Side-chain substitutions in a minibinder against a DUF3888 protein

The surface that the binder covered on its target, a DUF3888 domain-containing protein from Bacillales, included a tryptophan-rich stretch near the C terminus, a loop bearing histidines and aspartates, and helices that offered both hydrophobic and acidic side chains. The binder was a minibinder of 90 residues. All structures and binding effects described here were predicted by computation, and none was measured.

Target sequence: MIHDTLITSLDTSIQKEIIHYYGYPKQYGLYDAKILNIVRENEGEFSFIAKIQVTTFDHAHDPPFGEETMTFNISPFGVKTISFQHKGDKLEKEINDFYKSTLTDIKKSFNFNLKPFSSYTYNQLQYQSEINDDFKSLFNIAEEIVTDILLPERKIPNKNVIDPVNFIKDNTGYMLFKKSDGTNVIYTVQKNNGNWIVIDNSSKKGKKMDYKLPWYAWGEN

Starting binder sequence: GATLLGRDDDVYVFEIPFKVRNSKGEVLRVDVTVYVYASGRTFIFLSDEDQARLRRLFGSEEDQLRRHYFFRIASIAGKRLAKEARRRAQ

This is the structural model for those sequences.
Amino acid sequence: MIHDTLITSLDTSIQKEIIHYYGYPKQYGLYDAKILNIVRENEGEFSFIAKIQVTTFDHAHDPPFGEETMTFNISPFGVKTISFQHKGDKLEKEINDFYKSTLTDIKKSFNFNLKPFSSYTYNQLQYQSEINDDFKSLFNIAEEIVTDILLPERKIPNKNVIDPVNFIKDNTGYMLFKKSDGTNVIYTVQKNNGNWIVIDNSSKKGKKMDYKLPWYAWGEN
Amino acid sequence: GATLLGRDDDVYVFEIPFKVRNSKGEVLRVDVTVYVYASGRTFIFLSDEDQARLRRLFGSEEDQLRRHYFFRIASIAGKRLAKEARRRAQ
């Protein structure tokens, strides 16, 4: 199949653009991939313009879905990206709005300037830790927050699974998260001799989490 | 409780029972298989039947966010179980 062969041959370029947009890799459906258009750039040249559309997802081919439209120049010199356009579904917008609202509430609790810092979501930090050893100990702190602090016991009424949002500059960083009871937390982290450690921990009462989070119990016998 | 289905050098596999409730108070019990890789990444498996049941439970517009967070909760539960399993192996 010429269509499937072209998509397969472009997989590395598609993955690169997905990582560039999200800051971490996401799966996309090879069988859902579309070639929207292919044209020769100039008559007599081995240079082609290909417009490709893929659908990205997190888990189990379930929403939220990203519609990623990419235009490539394909020639004997390789594959170059001409343009990239992301279109999210309604659920992606709802998730992003939830994160923004939650982050805004956390930031109100603490008076600091994050503008000079590079921002990393949990998934973005995880990806950085996979490609850069300097981020491994930092990601381990984020993983402990997620597994040890943010996974609620049974019967906790407002169950929040918002991953920490991380702000890093040089050897200093802040990790912002909210507990299931609405408590806003900021960790101050510092890199010393290649290792990140928590040097301060501050908590303040914040808004309770949105009622739209699921009630759940897990691991019951 | 959660059941360790398998282990090799690169992955732990757990079957984790969940009980979840939608916005209308309807409850579903589902067993989720969670693969936890040494990298920290996870993969979640559900049978086609269980996927359909979850889609119906969280099918309304009001429940779409709940469905999303269920998968994240399952991923985190798997990571926690893998962390505990590694500690016991030491």
């Amino acid at each position: 199949m010429i269509h499937d062969t072209l998509i397969t041959s472009l997989d590395t370029s598609i993955q690169k653009e997905i990582i560039h947009y999200y800051g971490y890799p996401k799966q996309y459906g090879l069988y859902d991939a579309k070639i929207l258009n292919i044209v020769r750039e100039n008559e007599g040249e081995f240079s082609f313009i290909a417009k490709i559309q893929v659908t990205t997802f997190d888990h189990a081919h379930d929403p939220p879905f990203g519609e990623e439209t990419m235009t490539f120049n394909i020639s004997p010199f390789g594959v170059k990206t001409i343009s990239f356009q992301h279109k999210g579904d309604k659920l992606e917008k709802e998730i992003n709005d939830f994160y923004k609202s939650t982050l805004t509430d956390i930031k109100k609790s603490f008076n600091f300037n994050l503008k000079p810092f590079s921002s990393y979501t949990y998934n973005q930090l995880q990806y950085q830790s996979e490609i850069n050893d300097d981020f491994k100990s930092l990601f381990n702190i984020a993983e402990e927050i997620v597994t040890d602090i943010l996974l609620p016991e049974r019967k906790i009424p407002n169950k929040n699974v918002i991953d920490p949002v991380n702000f890093i500059k040089d050897n200093t960083g802040y990790m912002l998260f909210k507990k299931s009871d609405g408590t806003n937390v900021i960790y101050t982290v510092q890199k010393n001799n290649g290792n990140w450690i928590v040097i301060d921990n501050s908590s303040k009462k914040g808004k309770k989490m949105d009622y739209k989070l699921p009630w759940y119990a897990w691991g019951e016998n | 409780g959660a059941t360790l289905l398998g282990r090799d050098d690169d992955v732990y596999v757990f079957e984790i029972p969940f009980k979840v409730r939608n916005s209308k108070g309807e409850v579903l019990r589902v067993d989720v298989t969670v693969y936890v890789y040494a990298s920290g990444r996870t993969f979640i498996f559900l049978s086609d039947e269980d996927q359909a049941r979850l889609r119906r439970l969280f099918g309304s517009e009001e429940d779409q966010l709940r469905r999303h967070y269920f998968f994240r909760i399952a991923s985190i539960a798997g990571k926690r179980l893998a962390k505990e399993a590694r500690r016991r192996a030491q």

In the starting design, binder strand 2 made backbone hydrogen bonds to target W215, A217 and G219, while helix 2 supplied most of the side-chain contacts. Each step applied substitutions to the best design so far, called the parent.

Step 1 changed H to Y at position 68 and Y to N at position 69, both in helix 2. With these installed, the design was predicted to be a superior binder. Y68 kept the histidine's packing against target P64 and I95 and also reached D58. N69 gave up the tyrosine's hydrophobic contacts and only grazed target N160 and L213, while binder I44 gained a backbone hydrogen bond to target H59. Neither substitution could be credited alone, and both were carried forward.

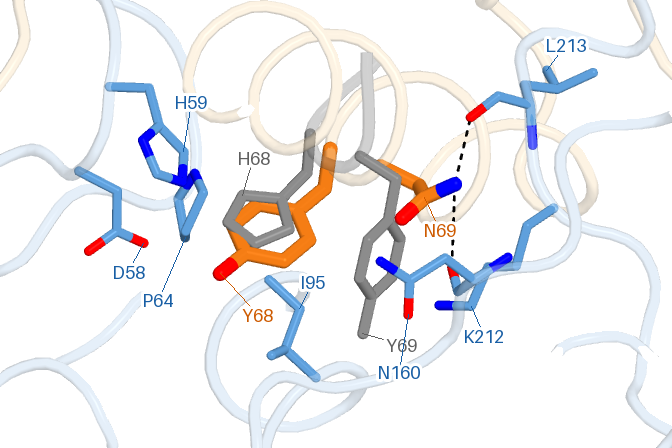
H to Y at position 68 and Y to N at position 69, with old side chains gray, new ones orange, and target residues, including D58, P64, I95 and L213, blue. These views use one predicted model apiece and draw its polar contacts as dashes; some don't hold up in repeat predictions, and the text doesn't count them.

Step 2 changed Q to A at position 64 in helix 2. Predicted binding strength was about level with the parent's, and the parent was kept. The glutamine had only brushed target L91 and E94, and alanine still brushed L91, so the longer side chain had probably contributed little.

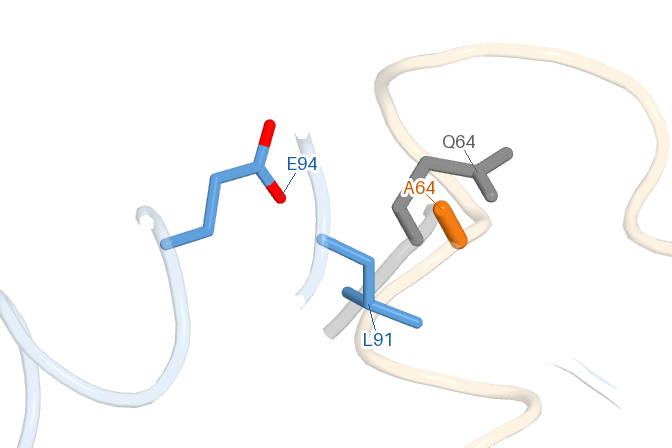
Q to A at position 64, beside target L91 and E94.

Step 3 changed R to E at position 88, near the end of helix 2. Judged against the parent, the variant's modelled hold was neither firmer nor looser. Neither side chain touched the target consistently, which may explain why reversing the charge was tolerated. The parent stayed.

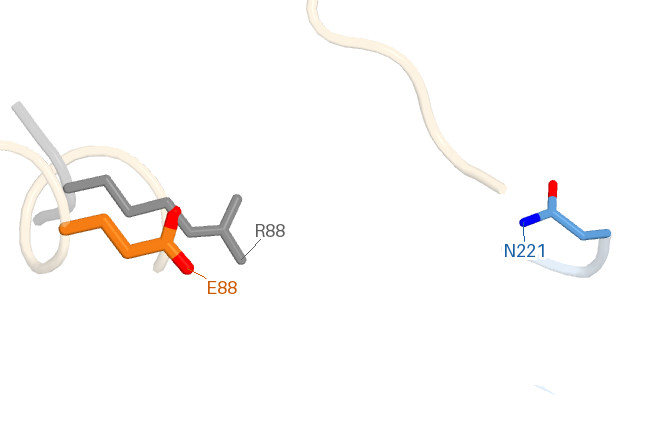
R to E at position 88, with target N221.

Step 4 changed K to R at position 24, in a loop, and N to W at position 69. The result was computed to be an equivalent binder and was not adopted. Position 24 had no lasting target contact in either form. W69 packed against target F98, Y99, I162, L213 and P214, but binder residues 42 to 44 lost contacts. Filling this hydrophobic patch brought no evident net gain.

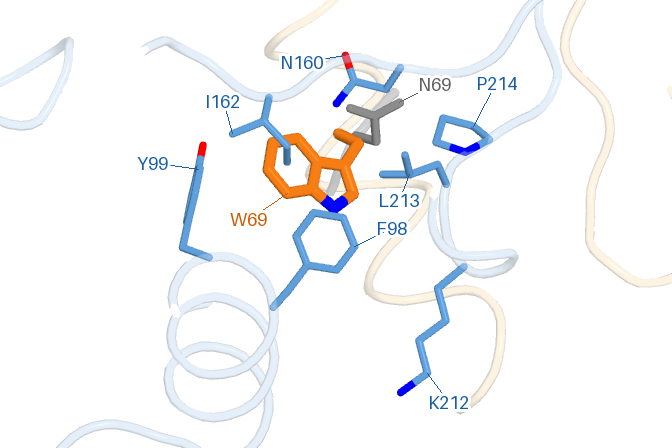
N to W at position 69, among target F98, Y99, I162, L213 and P214.

Step 5 changed L to W at position 65 and Y to F at position 68. Expected binding strength roughly matched that of the parent, which remained in place. W65 kept the leucine's contacts with target I95 and F98, added L91 and N160, and hydrogen-bonded to E94. F68, lacking the hydroxyl, held on to target P64 and I95 but lost D58. A gain may have offset a loss, or both substitutions may have mattered little.

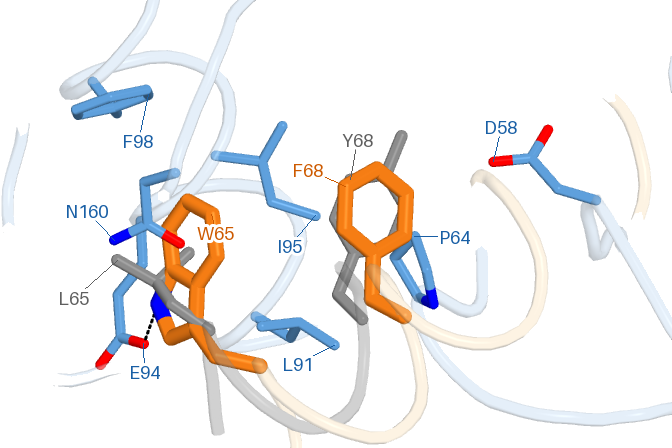
L to W at position 65 and Y to F at position 68, with target D58, P64, E94, I95 and F98.

Step 6 changed Q to R at position 51 in helix 1 and E to R at position 84 in helix 2. The predicted hold was about as firm as the parent's. The hydrogen bond from position 51 moved from the backbone of target H61 to that of A60, and R84 formed a salt bridge with target E153. Surface salt bridges often yield little because water competes for the charges, as may have happened here. Neither substitution was kept.

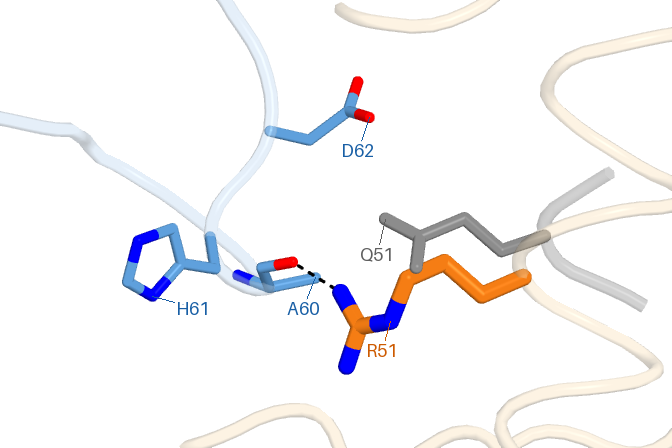
Q to R at position 51, next to target A60, H61 and D62.

Step 7 changed A to Q at position 77 in helix 2. With glutamine installed, the design was predicted to bind equivalently, so the parent stood. Alanine had rested against target W218, whereas glutamine hydrogen-bonded to E153. The binder shifted on the target and strand 2 lost contacts with target W215, W218 and G219, apparently trading one set of interactions for another.

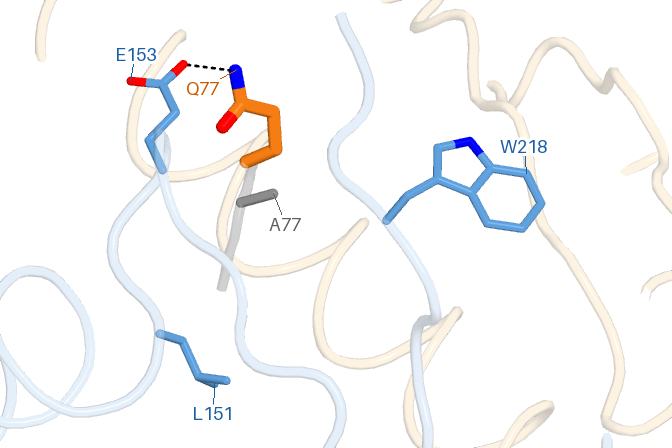
A to Q at position 77, with target L151, E153 and W218.

Step 8 changed S to K at position 75 in helix 2. Computed binding strength was higher than for the parent. Serine had simply packed against target H59. Lysine preserved that packing and added hydrogen bonds to H59 and the backbone of D58. Its length presumably brought a charged donor within reach of acceptors too distant for serine. This variant became the parent.

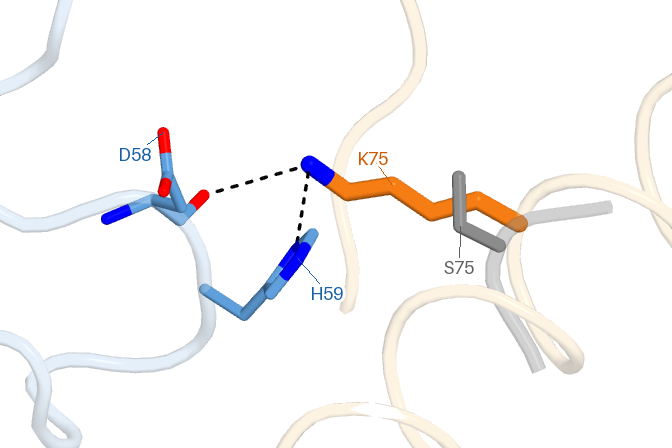
S to K at position 75, beside target D58 and H59.

Step 9 changed Q to E at position 51 and R to V at position 80 in helix 2. Against the new parent, the modelled hold was looser, and the pair was discarded. Glutamate, whose charged side chain is no donor, lost the hydrogen bond to the backbone of target A60. Valine touched target T147 and W218 but lost the arginine's hydrogen bond to the T147 backbone and its packing against L151. Either missing donor could have contributed.

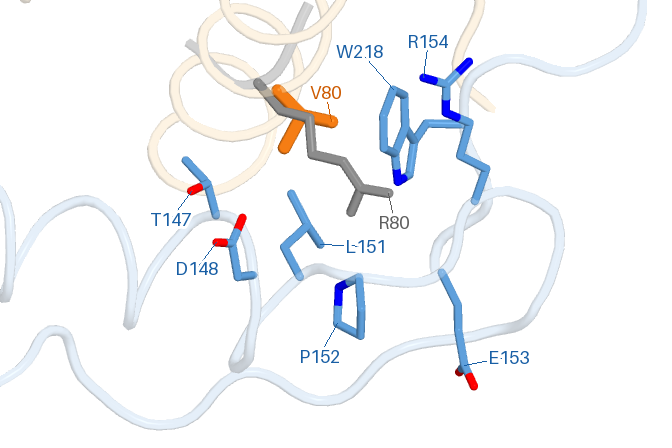
R to V at position 80, with target T147, L151 and W218.

Step 10 changed I to Y at position 16 in strand 2. The design was predicted to be a far inferior binder and was dropped. Isoleucine had made only light contact with target W218 and G219, and tyrosine made no stable contact at all. Binder P17, F18 and K19 also lost their packing against target G219, W218 and W215, respectively, suggesting that the bulky ring unsettled the strand.

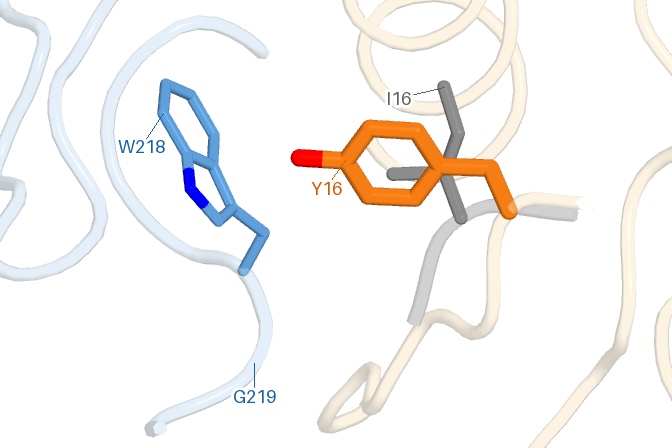
I to Y at position 16, with target W218 and G219.

Step 11 changed A to P at position 2, in a loop, and I to Y at position 73 in helix 2. Predicted binding strength fell below the parent's, and neither was retained. Proline added packing against target R154 and G219. Isoleucine had fitted against target N160, P214 and Y216; of these, tyrosine kept only Y216, reaching instead to N158 and hydrogen-bonding to the K159 backbone. This step alone could not assign the loss to either substitution.

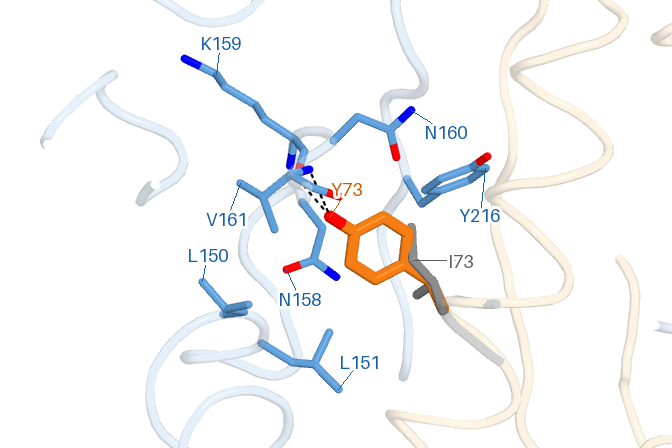
I to Y at position 73, among target N158, K159, N160 and Y216.

Step 12 changed K to D at position 75 and A to F at position 77. The computed hold was looser than that of the parent, which was kept. Aspartate still touched target H59, but it lost the lysine's hydrogen bonds and put a negative charge near target D58. F77 lay against target L151 instead of W218, and strand 2 lost contacts. Both changes were plausible causes.

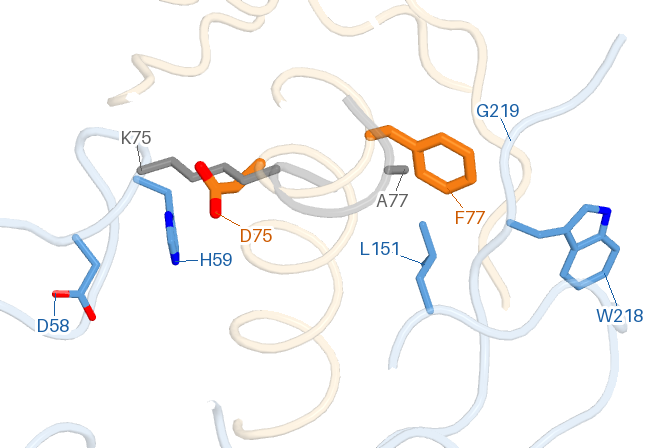
K to D at position 75 and A to F at position 77, with target D58, H59, L151 and W218.

Step 13 changed I to Y at position 73 on its own. The variant was predicted to be an inferior binder and was set aside. Tyrosine again left target N160 and P214, this time for P152, N158 and V161, and binder R21 and K75 lost hydrogen bonds to the target backbone. The ring seemed to fit poorly, and it could have accounted for step 11 without the proline.

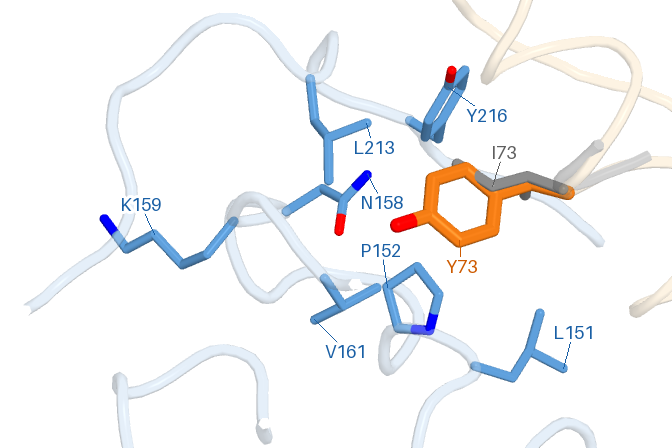
I to Y at position 73, among target P152, N158, V161 and Y216.

Step 14 changed Q to A at position 64 and A to I at position 77. Modelled binding strength was lower, so the parent stayed. A64 packed against target L91, and I77 against L151 as well as W218, but binder L65, N69 and I73 each lost packing. Because A64 had been neutral in an earlier parent, the likelier cause was the branched isoleucine, which may have altered how the helix sat.

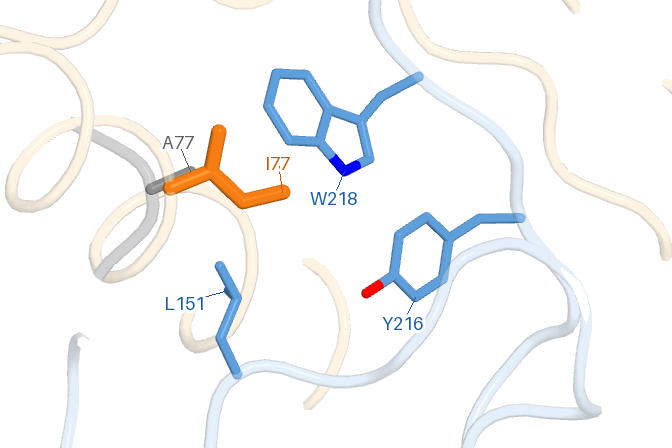
A to I at position 77, with target L151, Y216 and W218.

Step 15 changed F to W at position 71 in helix 2 and A to L at position 77. The expected hold was looser than the parent's, and the pair was rejected. W71 retained contacts with target H59, A60 and D62 and added a hydrogen bond to D62, while L77 added L151 to its contact with W218. These local gains did not explain the result, though binder K19 and R21 lost contacts with target W215.

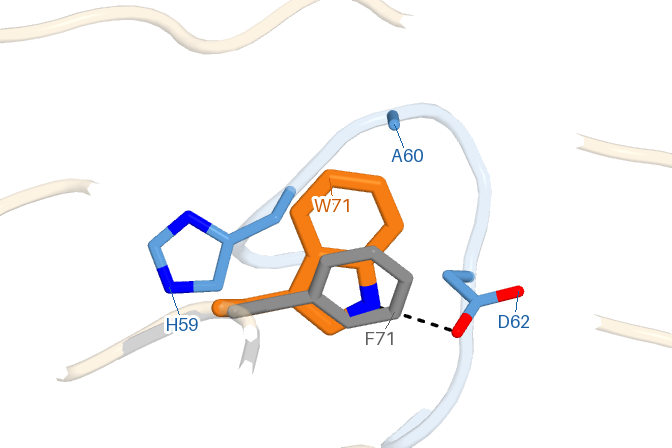
F to W at position 71, beside target H59, A60 and D62.

Step 16 changed Y to N at position 68. With asparagine installed, the design was computed to be a poorer binder, so tyrosine remained. The ring had spanned target D58, H59, P64 and I95, whereas asparagine reached only I95. A large aromatic side chain appeared useful for bridging the target's loop and helix here.

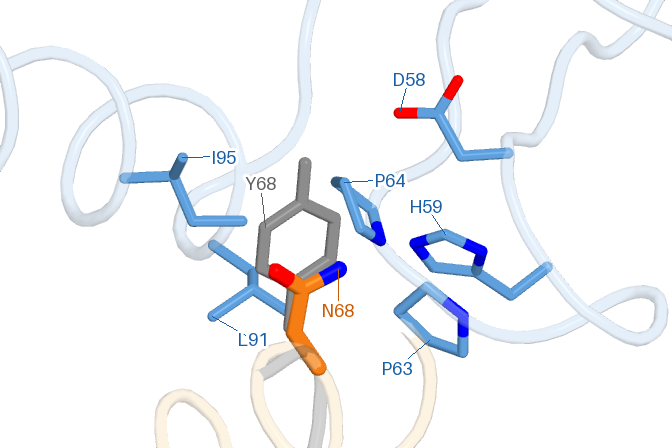
Y to N at position 68, with target D58, H59, P64 and I95.

Step 17 changed A to L at position 77 and K to L at position 79, both in helix 2. Predicted binding strength was lower than for the parent, and neither was carried forward. L77 lost target W218 and only skimmed L151. L79 packed against target E143 and T147 but could not replace the lysine's salt bridge to E143 or hydrogen bond to Y122. The two effects could not be separated.

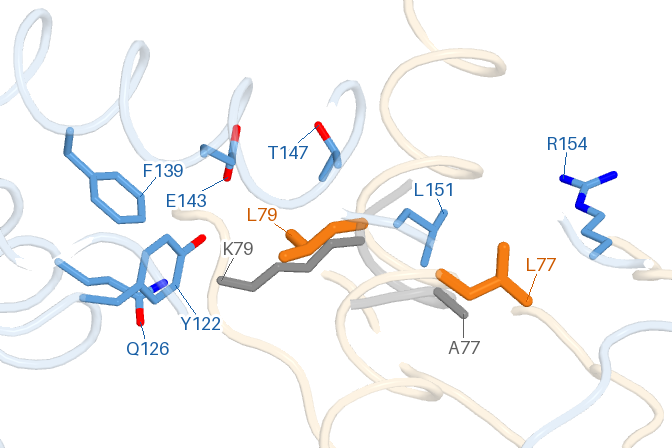
A to L at position 77 and K to L at position 79, with target Y122, E143, T147 and L151.

Step 18 changed F to Y at position 18 in strand 2. Judged against the parent, the modelled hold was looser, and phenylalanine was kept. The ring's contact moved from target W218 to G219, and binder P17 lost its backbone hydrogen bond to G219. The added hydroxyl was perhaps hard to accommodate in this nonpolar contact.

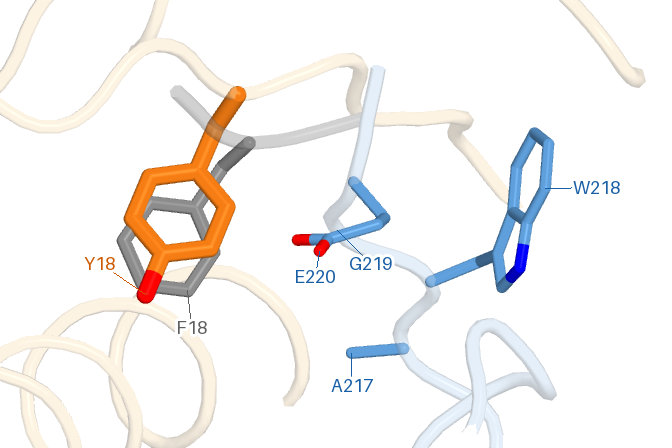
F to Y at position 18, beside target A217, W218 and G219.

The best design was the one from step 8, carrying H to Y at position 68, Y to N at position 69 and S to K at position 75. It was predicted to bind far better than the starting design, and its interface was modelled with confidence.

Final binder sequence: GATLLGRDDDVYVFEIPFKVRNSKGEVLRVDVTVYVYASGRTFIFLSDEDQARLRRLFGSEEDQLRRYNFFRIAKIAGKRLAKEARRRAQ

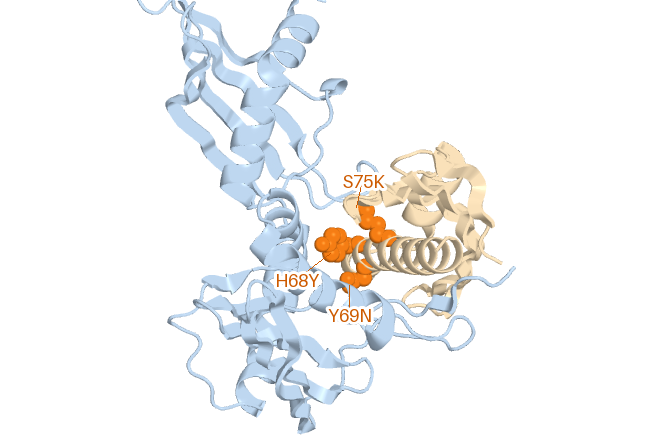
The final complex, with the target pale blue, the binder pale orange and the side chains that differ from the start as orange spheres.

The predictions favored a binder whose strand 2 stayed paired with target residues 215 to 219, with isoleucine at position 16 and with F18, A77 and L81 against target W218. On helix 2 they favored an aromatic ring at position 68, isoleucine over tyrosine at 73, and a long, positively charged donor at 75 for target D58 and H59. Keeping the donors Q51, K79 and R80 also seemed advisable, although that evidence came from paired substitutions. Positions 64, 69 and 88 appeared tolerant.

The clearest substitutions to avoid were tyrosines at positions 18, 73 and, above all, 16. Every variant with a larger hydrophobic residue at 77 was also predicted to bind worse, always alongside another substitution, while glutamine there was tolerated with a shift in the binder's placement. Overall, the predictions favored reaching the target's D58 and H59 loop while leaving the packing around its W218 undisturbed.